Antibody Fv variants against thioredoxin

The target is thioredoxin: MTENLTKETFLKKVFNFEEHKEWKFEGDKPALIDFYADWCGPCKALAPVLEELSNEYAGKINIYKIDTEAEQELAAAFDIRSIPSMLFCPVGEAPQMANGALPKTQLVQIIRDVLKVEK

The starting Fv, with VH and VL each numbered sequentially: VH: EVQLLESGGGLVQPGGSLRLSCAASGFAVPYDQMSWVRQAPGKGLEWVSSIFANPDDTYYADSVKGRFTISRDNSKNTLYLQMNSLRAEDTAVYYCARAGIPLGGLDGGFNVWGQGTTVTVSS VL: QAVLTQPASLSASPGASASLTCTLRSGIDVGFYNIYWYQQKPGSPPQYLLRYTSDSLKQQGSGVPSRFSGSKDASANAGILLISGLQSEDEADYYCMIDLGNSWVFGGGTKLTVL

The two are predicted to dock like this:
Amino acid sequence: MTENLTKETFLKKVFNFEEHKEWKFEGDKPALIDFYADWCGPCKALAPVLEELSNEYAGKINIYKIDTEAEQELAAAFDIRSIPSMLFCPVGEAPQMANGALPKTQLVQIIRDVLKVEK
Amino acid sequence: EVQLLESGGGLVQPGGSLRLSCAASGFAVPYDQMSWVRQAPGKGLEWVSSIFANPDDTYYADSVKGRFTISRDNSKNTLYLQMNSLRAEDTAVYYCARAGIPLGGLDGGFNVWGQGTTVTVSS
Amino acid sequence: QAVLTQPASLSASPGASASLTCTLRSGIDVGFYNIYWYQQKPGSPPQYLLRYTSDSLKQQGSGVPSRFSGSKDASANAGILLISGLQSEDEADYYCMIDLGNSWVFGGGTKLTVL
């Protein structure tokens, strides 16, 4: 099941950019973070795919969502200028960003290649 | 370490075509945003084109739209720029660049650049 | 009107400070953008220096001396690159850049001369 993040929960679960100069992923499982807005058609189409993946990867990755309208500081921090955008956070490595809506097959491939997780 | 190496530049007549390549190492090209940036002699930097993780998700500067095509080959970890209908004003050094993530300890914007390849469009 | 405007040139003495401005076009608010800065020496590709969004959201490029810093002047709608303790090797072209989402835009560049 996907979970919405606020700035406060982002700092605790992903990266505390107020306390650390260098990227330090806070999670014990790899994460996928979807930046979205309610007015965004492609974001709405992506949402059920992310719910499916959250169930299929239960216990292996965390899938989070950030409402860019509610969390404008987080959107600014990642220079989010188009939505959807997805941040892939492996454990122990630098994150990677993918822009735009992607089909489920591509998302599975990125999860395998970047997050190092099989279904 | 991340490295980018451009090739394929040269002298071409107006209306001609040229294909630039950018060989990447130290990261997976298909998942990073990759870009071409050019610099005409004695002029500033001009963004030309970008490609994202989805290879159909491409963007172009108005000055090149319809004439240039950015693409990638995941099996070769290589970025391409197909340049058609070349004009004298396309004369420039063409750089390959990777866009970084602008957050804590990570370089933002175009954080890795190749050495450039020179394109001269002249009669 | 250019999206980003930089003065064409600036001179300063060794040991002094140089303040390089990058003014955004009316209608594009500097407060909402990461301002990226690049240094370019003759015959070389550009090198990333730093980005500045706010004091809590900024990043120095790897190996970039702390005498390079970024800021914003909201009243001027501008990003600022400050170079303190100028050295002769700081003589170069400096570019600002922003990400507009589906396009990236550079300023015209400032040639810094260290006299």

Every structure here is predicted, and every binding outcome is inferred from those structures, with nothing measured.

True or false: VH Tyr31 to Val weakens predicted binding. True, and by a large margin. In the starting design, the tyrosine lies against target Ile110, Asp113 and Val114 and hydrogen-bonds to Asp113. With valine, the Fv cannot be placed reliably on the target, which suggests that this design depends on the tyrosine's hold on that helix. The starting design remains the parent, meaning the best design so far.

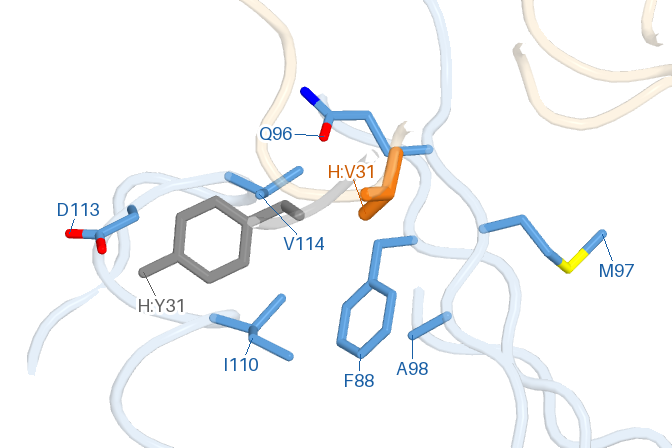
VH Tyr31 to Val is overlaid on the parent's pose near target Ile110, Asp113 and Val114, with the old side chain gray, the new one orange and target residues blue. In every panel, a dashed line is a polar contact in that particular model; the discussion ignores those that don't recur across predictions.

Is VH Pro30 to Tyr a gain or a loss for predicted binding? Seemingly a gain. The proline makes no consistent contact, whereas the tyrosine rests on target Gln109 and Ile110 and hydrogen-bonds to Asp113 and the Gln109 backbone. A long ring tipped with a hydroxyl appears to suit this partly polar helix. Among other shifts, VH Tyr31 gives up its own bond to target Asp113 and meets Gln96. This candidate becomes the parent.

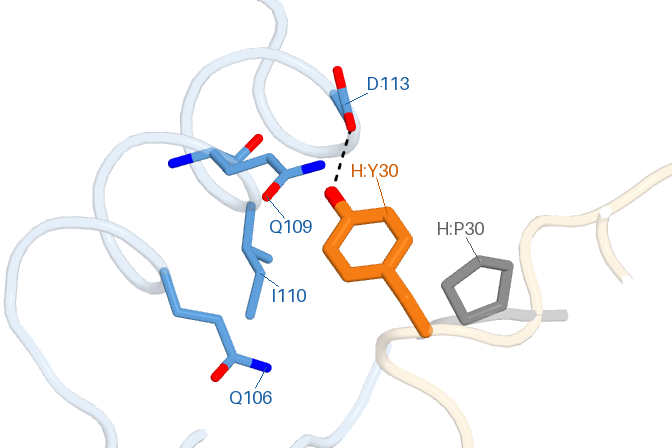
VH Pro30 to Tyr is shown with target Gln106, Gln109, Ile110 and Asp113.

Is the modelled interaction likely to be reinforced by VL Phe32 to Asp? No, it is likely to be severely undermined. The phenylalanine bonds to target Arg81 through its backbone, and the candidate yields no trustworthy binding pose. Aspartate has the same backbone, so that contact does not explain the loss. Replacing a ring with a charge may disturb the loop. The parent stands.

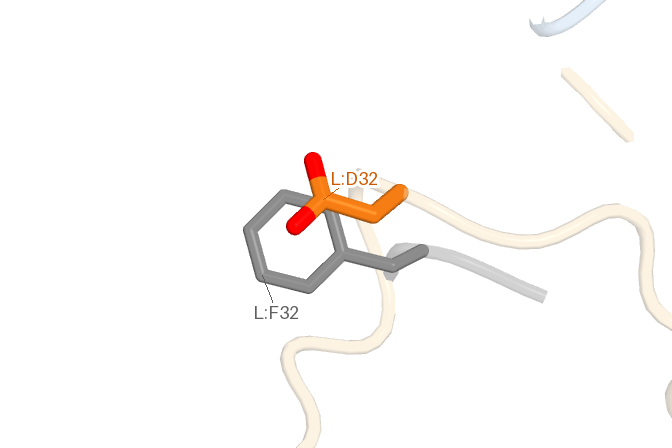
VL Phe32 to Asp is shown with no target residue close enough to draw.

If VH Tyr31 to Val were made in the current parent, would predicted binding suffer? No, it would actually improve greatly. The tyrosine touches target Gln96, Ile110 and Val114, while the valine sits against Gln96, Ala98 and Ile110. Target Gln96 also gains a contact with VH Phe27 and hydrogen bonds with VH Asp32 and the VH Ala28 backbone.

With VH Tyr30 now holding the helix, a smaller neighbour plausibly lets the loop settle against the target's strand. The same mutation thus has opposite outcomes in two backgrounds, and this time it is carried forward.

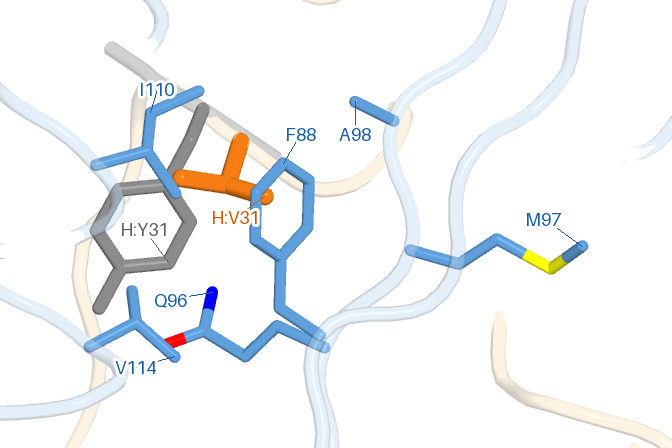
VH Tyr31 to Val is shown with target Gln96, Ala98, Ile110 and Val114.

Where does VL Tyr33 to Phe stand relative to the parent in predicted binding? About level with it. Either ring lies against target Arg81, so the hydroxyl seems to add little. The parent keeps its tyrosine.

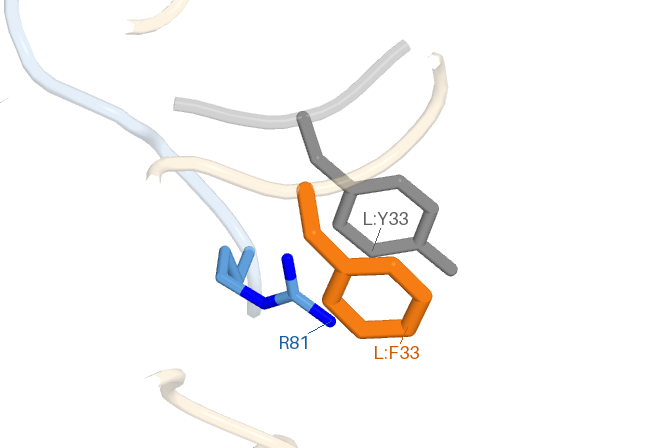
VL Tyr33 to Phe is shown beside target Arg81.

True or false: VH Asp32 to Leu together with VH Leu103 to Trp makes a weaker predicted binder. True, it becomes much weaker. Leucine at VH 32 touches target Gln96 and Met97 but cannot make the aspartate's hydrogen bonds to them, and VH Phe27 and Ala28 lose Gln96 too. The tryptophan keeps the old leucine's contacts with target Phe15, Phe17 and Phe78 and adds Ala77. Lost polar bonds or crowding among the aromatic rings could be responsible, but the pair does not separate them. Neither mutation is kept.

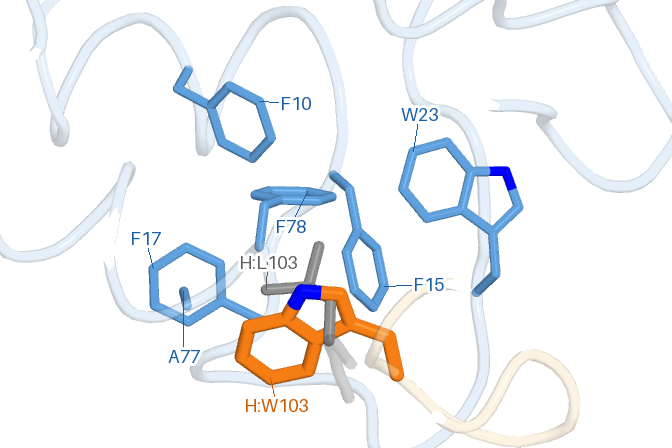
VH Leu103 to Trp is shown among target Phe15, Phe17, Trp23, Ala77 and Phe78.

Would you call VH Phe52 to Arg a gain or a loss for modelled binding? Seemingly neither; it is a wash. Both side chains lean on target Asn99, which suggests that this contact does not need an aromatic ring. The parent is unchanged.

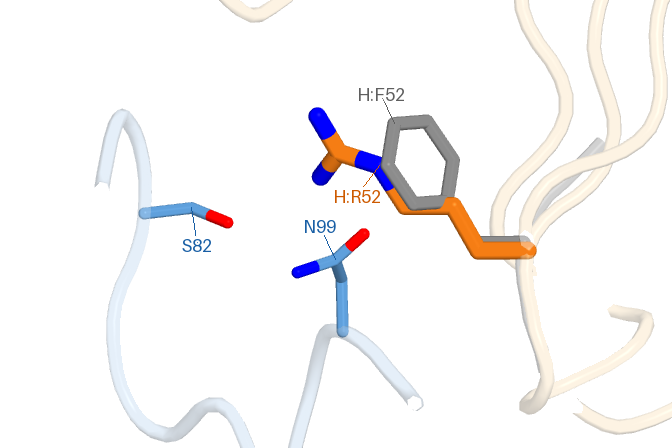
VH Phe52 to Arg is shown with target Ser82 and Asn99.

Is VH Ala28 to Asn likely to reinforce the predicted interaction? No, it is likely to undermine it. The backbone hydrogen bond to target Gln96 survives, but the larger side chain adds no contact, and neighbouring VH Phe27 comes away from Gln96. Asparagine may nudge the loop out of its close fit, and alanine stays.

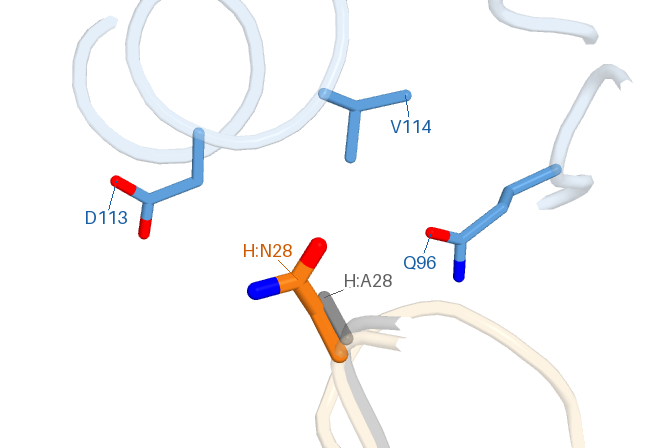
VH Ala28 to Asn is shown with target Gln96, Asp113 and Val114.

If VH Gly105 were changed to Val, would computed binding suffer? No, it would hold steady. The glycine's backbone bond to the backbone of target Lys21 gives way to valine packing against Lys21 and Glu22, while VL Tyr36 loses its bond to target Asp79. The gains and losses may roughly cancel, and the mutation is not carried forward.

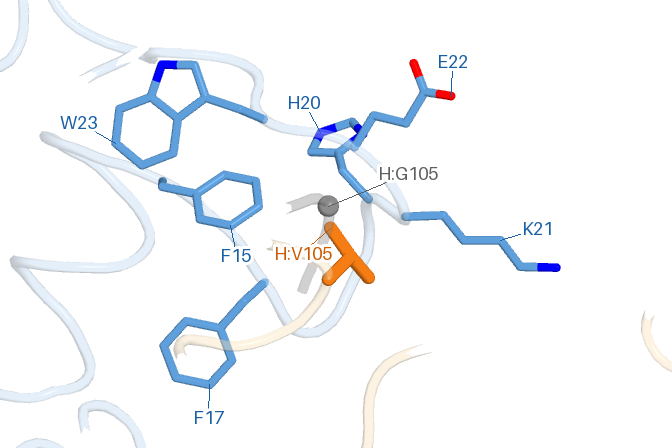
VH Gly105 to Val is shown near target Lys21, Glu22 and Trp23.

Where does a candidate with VH Phe52 to Glu and VH Gly104 to Lys stand against the parent in predicted binding? Ahead of it. Glutamate hydrogen-bonds to target Asn99, where phenylalanine only made contact, and a carboxylate is a natural partner for that amide. The lysine merely grazes target Phe15 and Phe17, much as the glycine grazed Phe15 and Lys21.

Nearby, however, VH Gly105 gains a backbone bond with target Trp23 and VH Leu103 reaches Ala77, which VL Leu57 leaves. The benefit could therefore come from either site or both. Both mutations pass into the new parent.

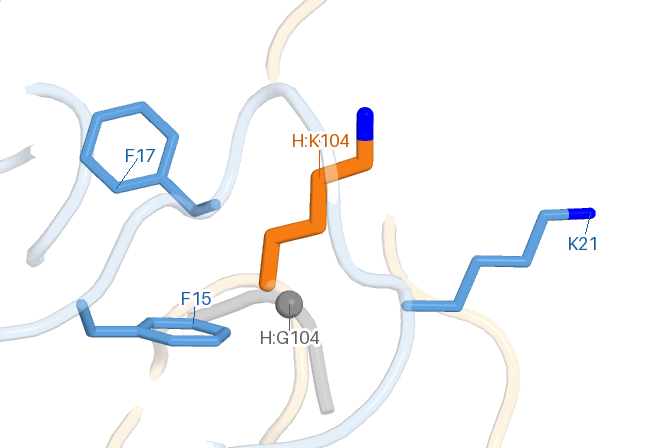
VH Gly104 to Lys is shown with target Phe15, Phe17 and Lys21.

True or false: VH Val31 to Ser is expected to weaken binding. True, and greatly so. Valine fits against target Gln96, Ala98 and Ile110. Serine keeps Ile110 and hydrogen-bonds to Gln96 but leaves Ala98. VH Phe27 and Ala28 also lose target Gln96, and VH Tyr30 loses its bond to the Gln109 backbone. New hydrogen bonds from VH Asn54 and Lys104 do not make up for this. A compact nonpolar side chain seems to seat this loop better than a small polar one, and valine stays.

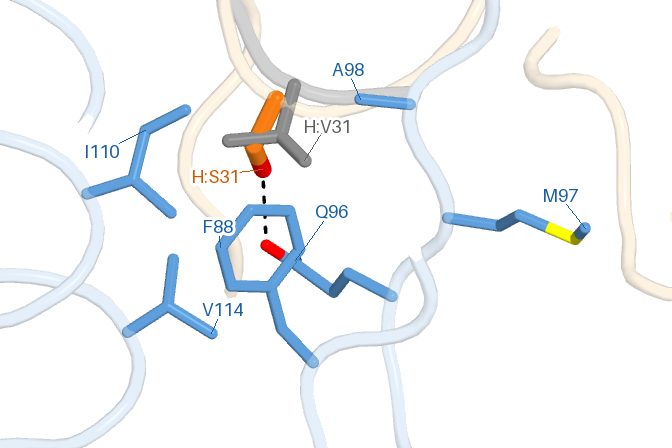
VH Val31 to Ser is shown with target Gln96, Ala98 and Ile110.

In your view, is VH Ala53 to Leu combined with VL Leu57 to Trp a predicted gain or loss? Seemingly a large loss. Leucine at VH 53 keeps the alanine's contacts with target Ala98 and Leu102 and adds Ile110, but its backbone no longer bonds to Gln106. At VL 57, tryptophan exchanges target Ala76 for Phe17 and Ala77. Extra bulk may spoil the fit at either site, so neither mutation can be blamed alone. Both are left behind.

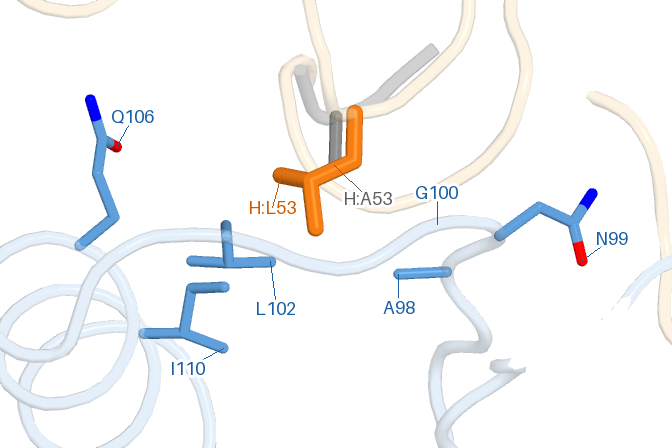
VH Ala53 to Leu is shown with target Ala98, Leu102, Gln106 and Ile110.

Is the computed interaction likely to be reinforced by VL Asn34 to His? No, it is likely left as it is. Histidine preserves the asparagine's hydrogen bond to target Asp79 and also rests against that residue. New bonds to target Arg81 from VH Gln33 and the VL Gly101 backbone bring no evident advantage, so the parent remains.

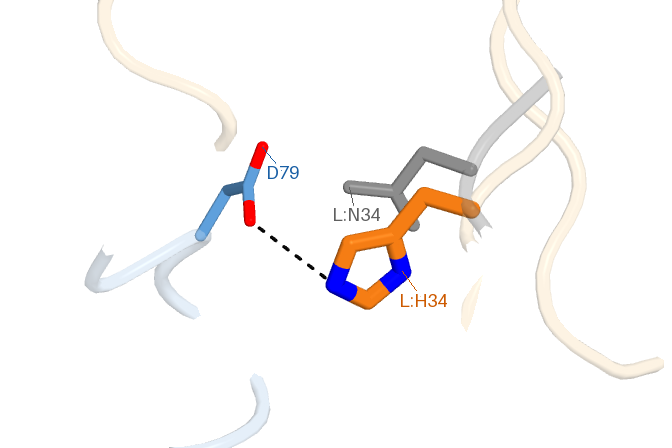
VL Asn34 to His is shown beside target Asp79.

If VL Asn34 to Leu were made instead, would predicted binding suffer? No, it would stay about the same. Leucine touches target Asp79 without hydrogen-bonding to it. Since asparagine, histidine and leucine fare alike, that bond appears dispensable. Asparagine is retained.

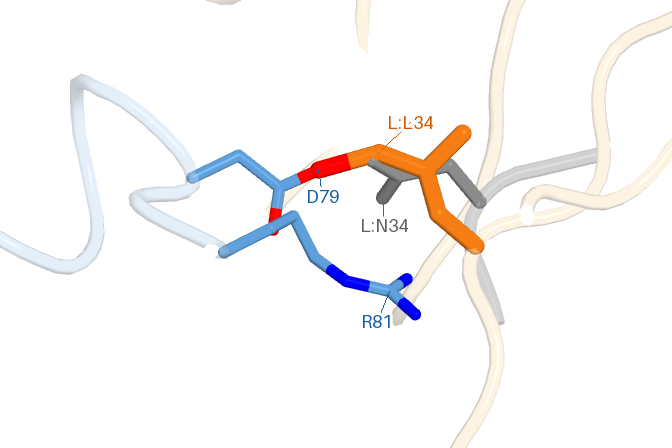
VL Asn34 to Leu is shown with target Asp79 and Arg81.

The best design overall carries VH Pro30 to Tyr, Tyr31 to Val, Phe52 to Glu and Gly104 to Lys, with VL unchanged. Its interface is modelled with confidence, and its predicted binding is far better than the starting design's.

Its sequence is: VH: EVQLLESGGGLVQPGGSLRLSCAASGFAVYVDQMSWVRQAPGKGLEWVSSIEANPDDTYYADSVKGRFTISRDNSKNTLYLQMNSLRAEDTAVYYCARAGIPLKGLDGGFNVWGQGTTVTVSS VL: QAVLTQPASLSASPGASASLTCTLRSGIDVGFYNIYWYQQKPGSPPQYLLRYTSDSLKQQGSGVPSRFSGSKDASANAGILLISGLQSEDEADYYCMIDLGNSWVFGGGTKLTVL

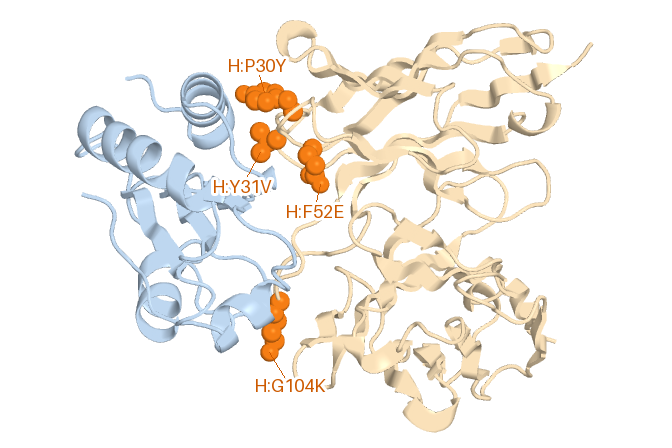
The whole final complex is shown with thioredoxin pale blue, the Fv pale orange and the side chains that differ from the start as orange spheres.

Against thioredoxin, the predictions favor a first VH loop that engages both the helix around target Ile110 and the strand around Gln96. That means tyrosine at VH 30 to pack and hydrogen-bond along the helix and, once it is present, a compact nonpolar valine at VH 31. Alanine is preferred to asparagine at VH 28. On the less certain evidence of paired mutations, they also favor a hydrogen-bonding aspartate at VH 32, a small residue at VH 53, and VH Glu52 together with Lys104.

In the best model, nonpolar VH Ile101, Leu103 and Leu106 cover the patch that includes target Phe15, Trp23, Phe78 and Pro95, although no candidate tests them singly. VL 33, VL 34 and VH 105 tolerate the substitutions tried. The predictions argue against shrinking VH 31 before the helix has another anchor, placing serine there, putting aspartate at VL 32, or making paired changes that add bulk at the expense of hydrogen bonds to target Gln96, Met97 or Gln106.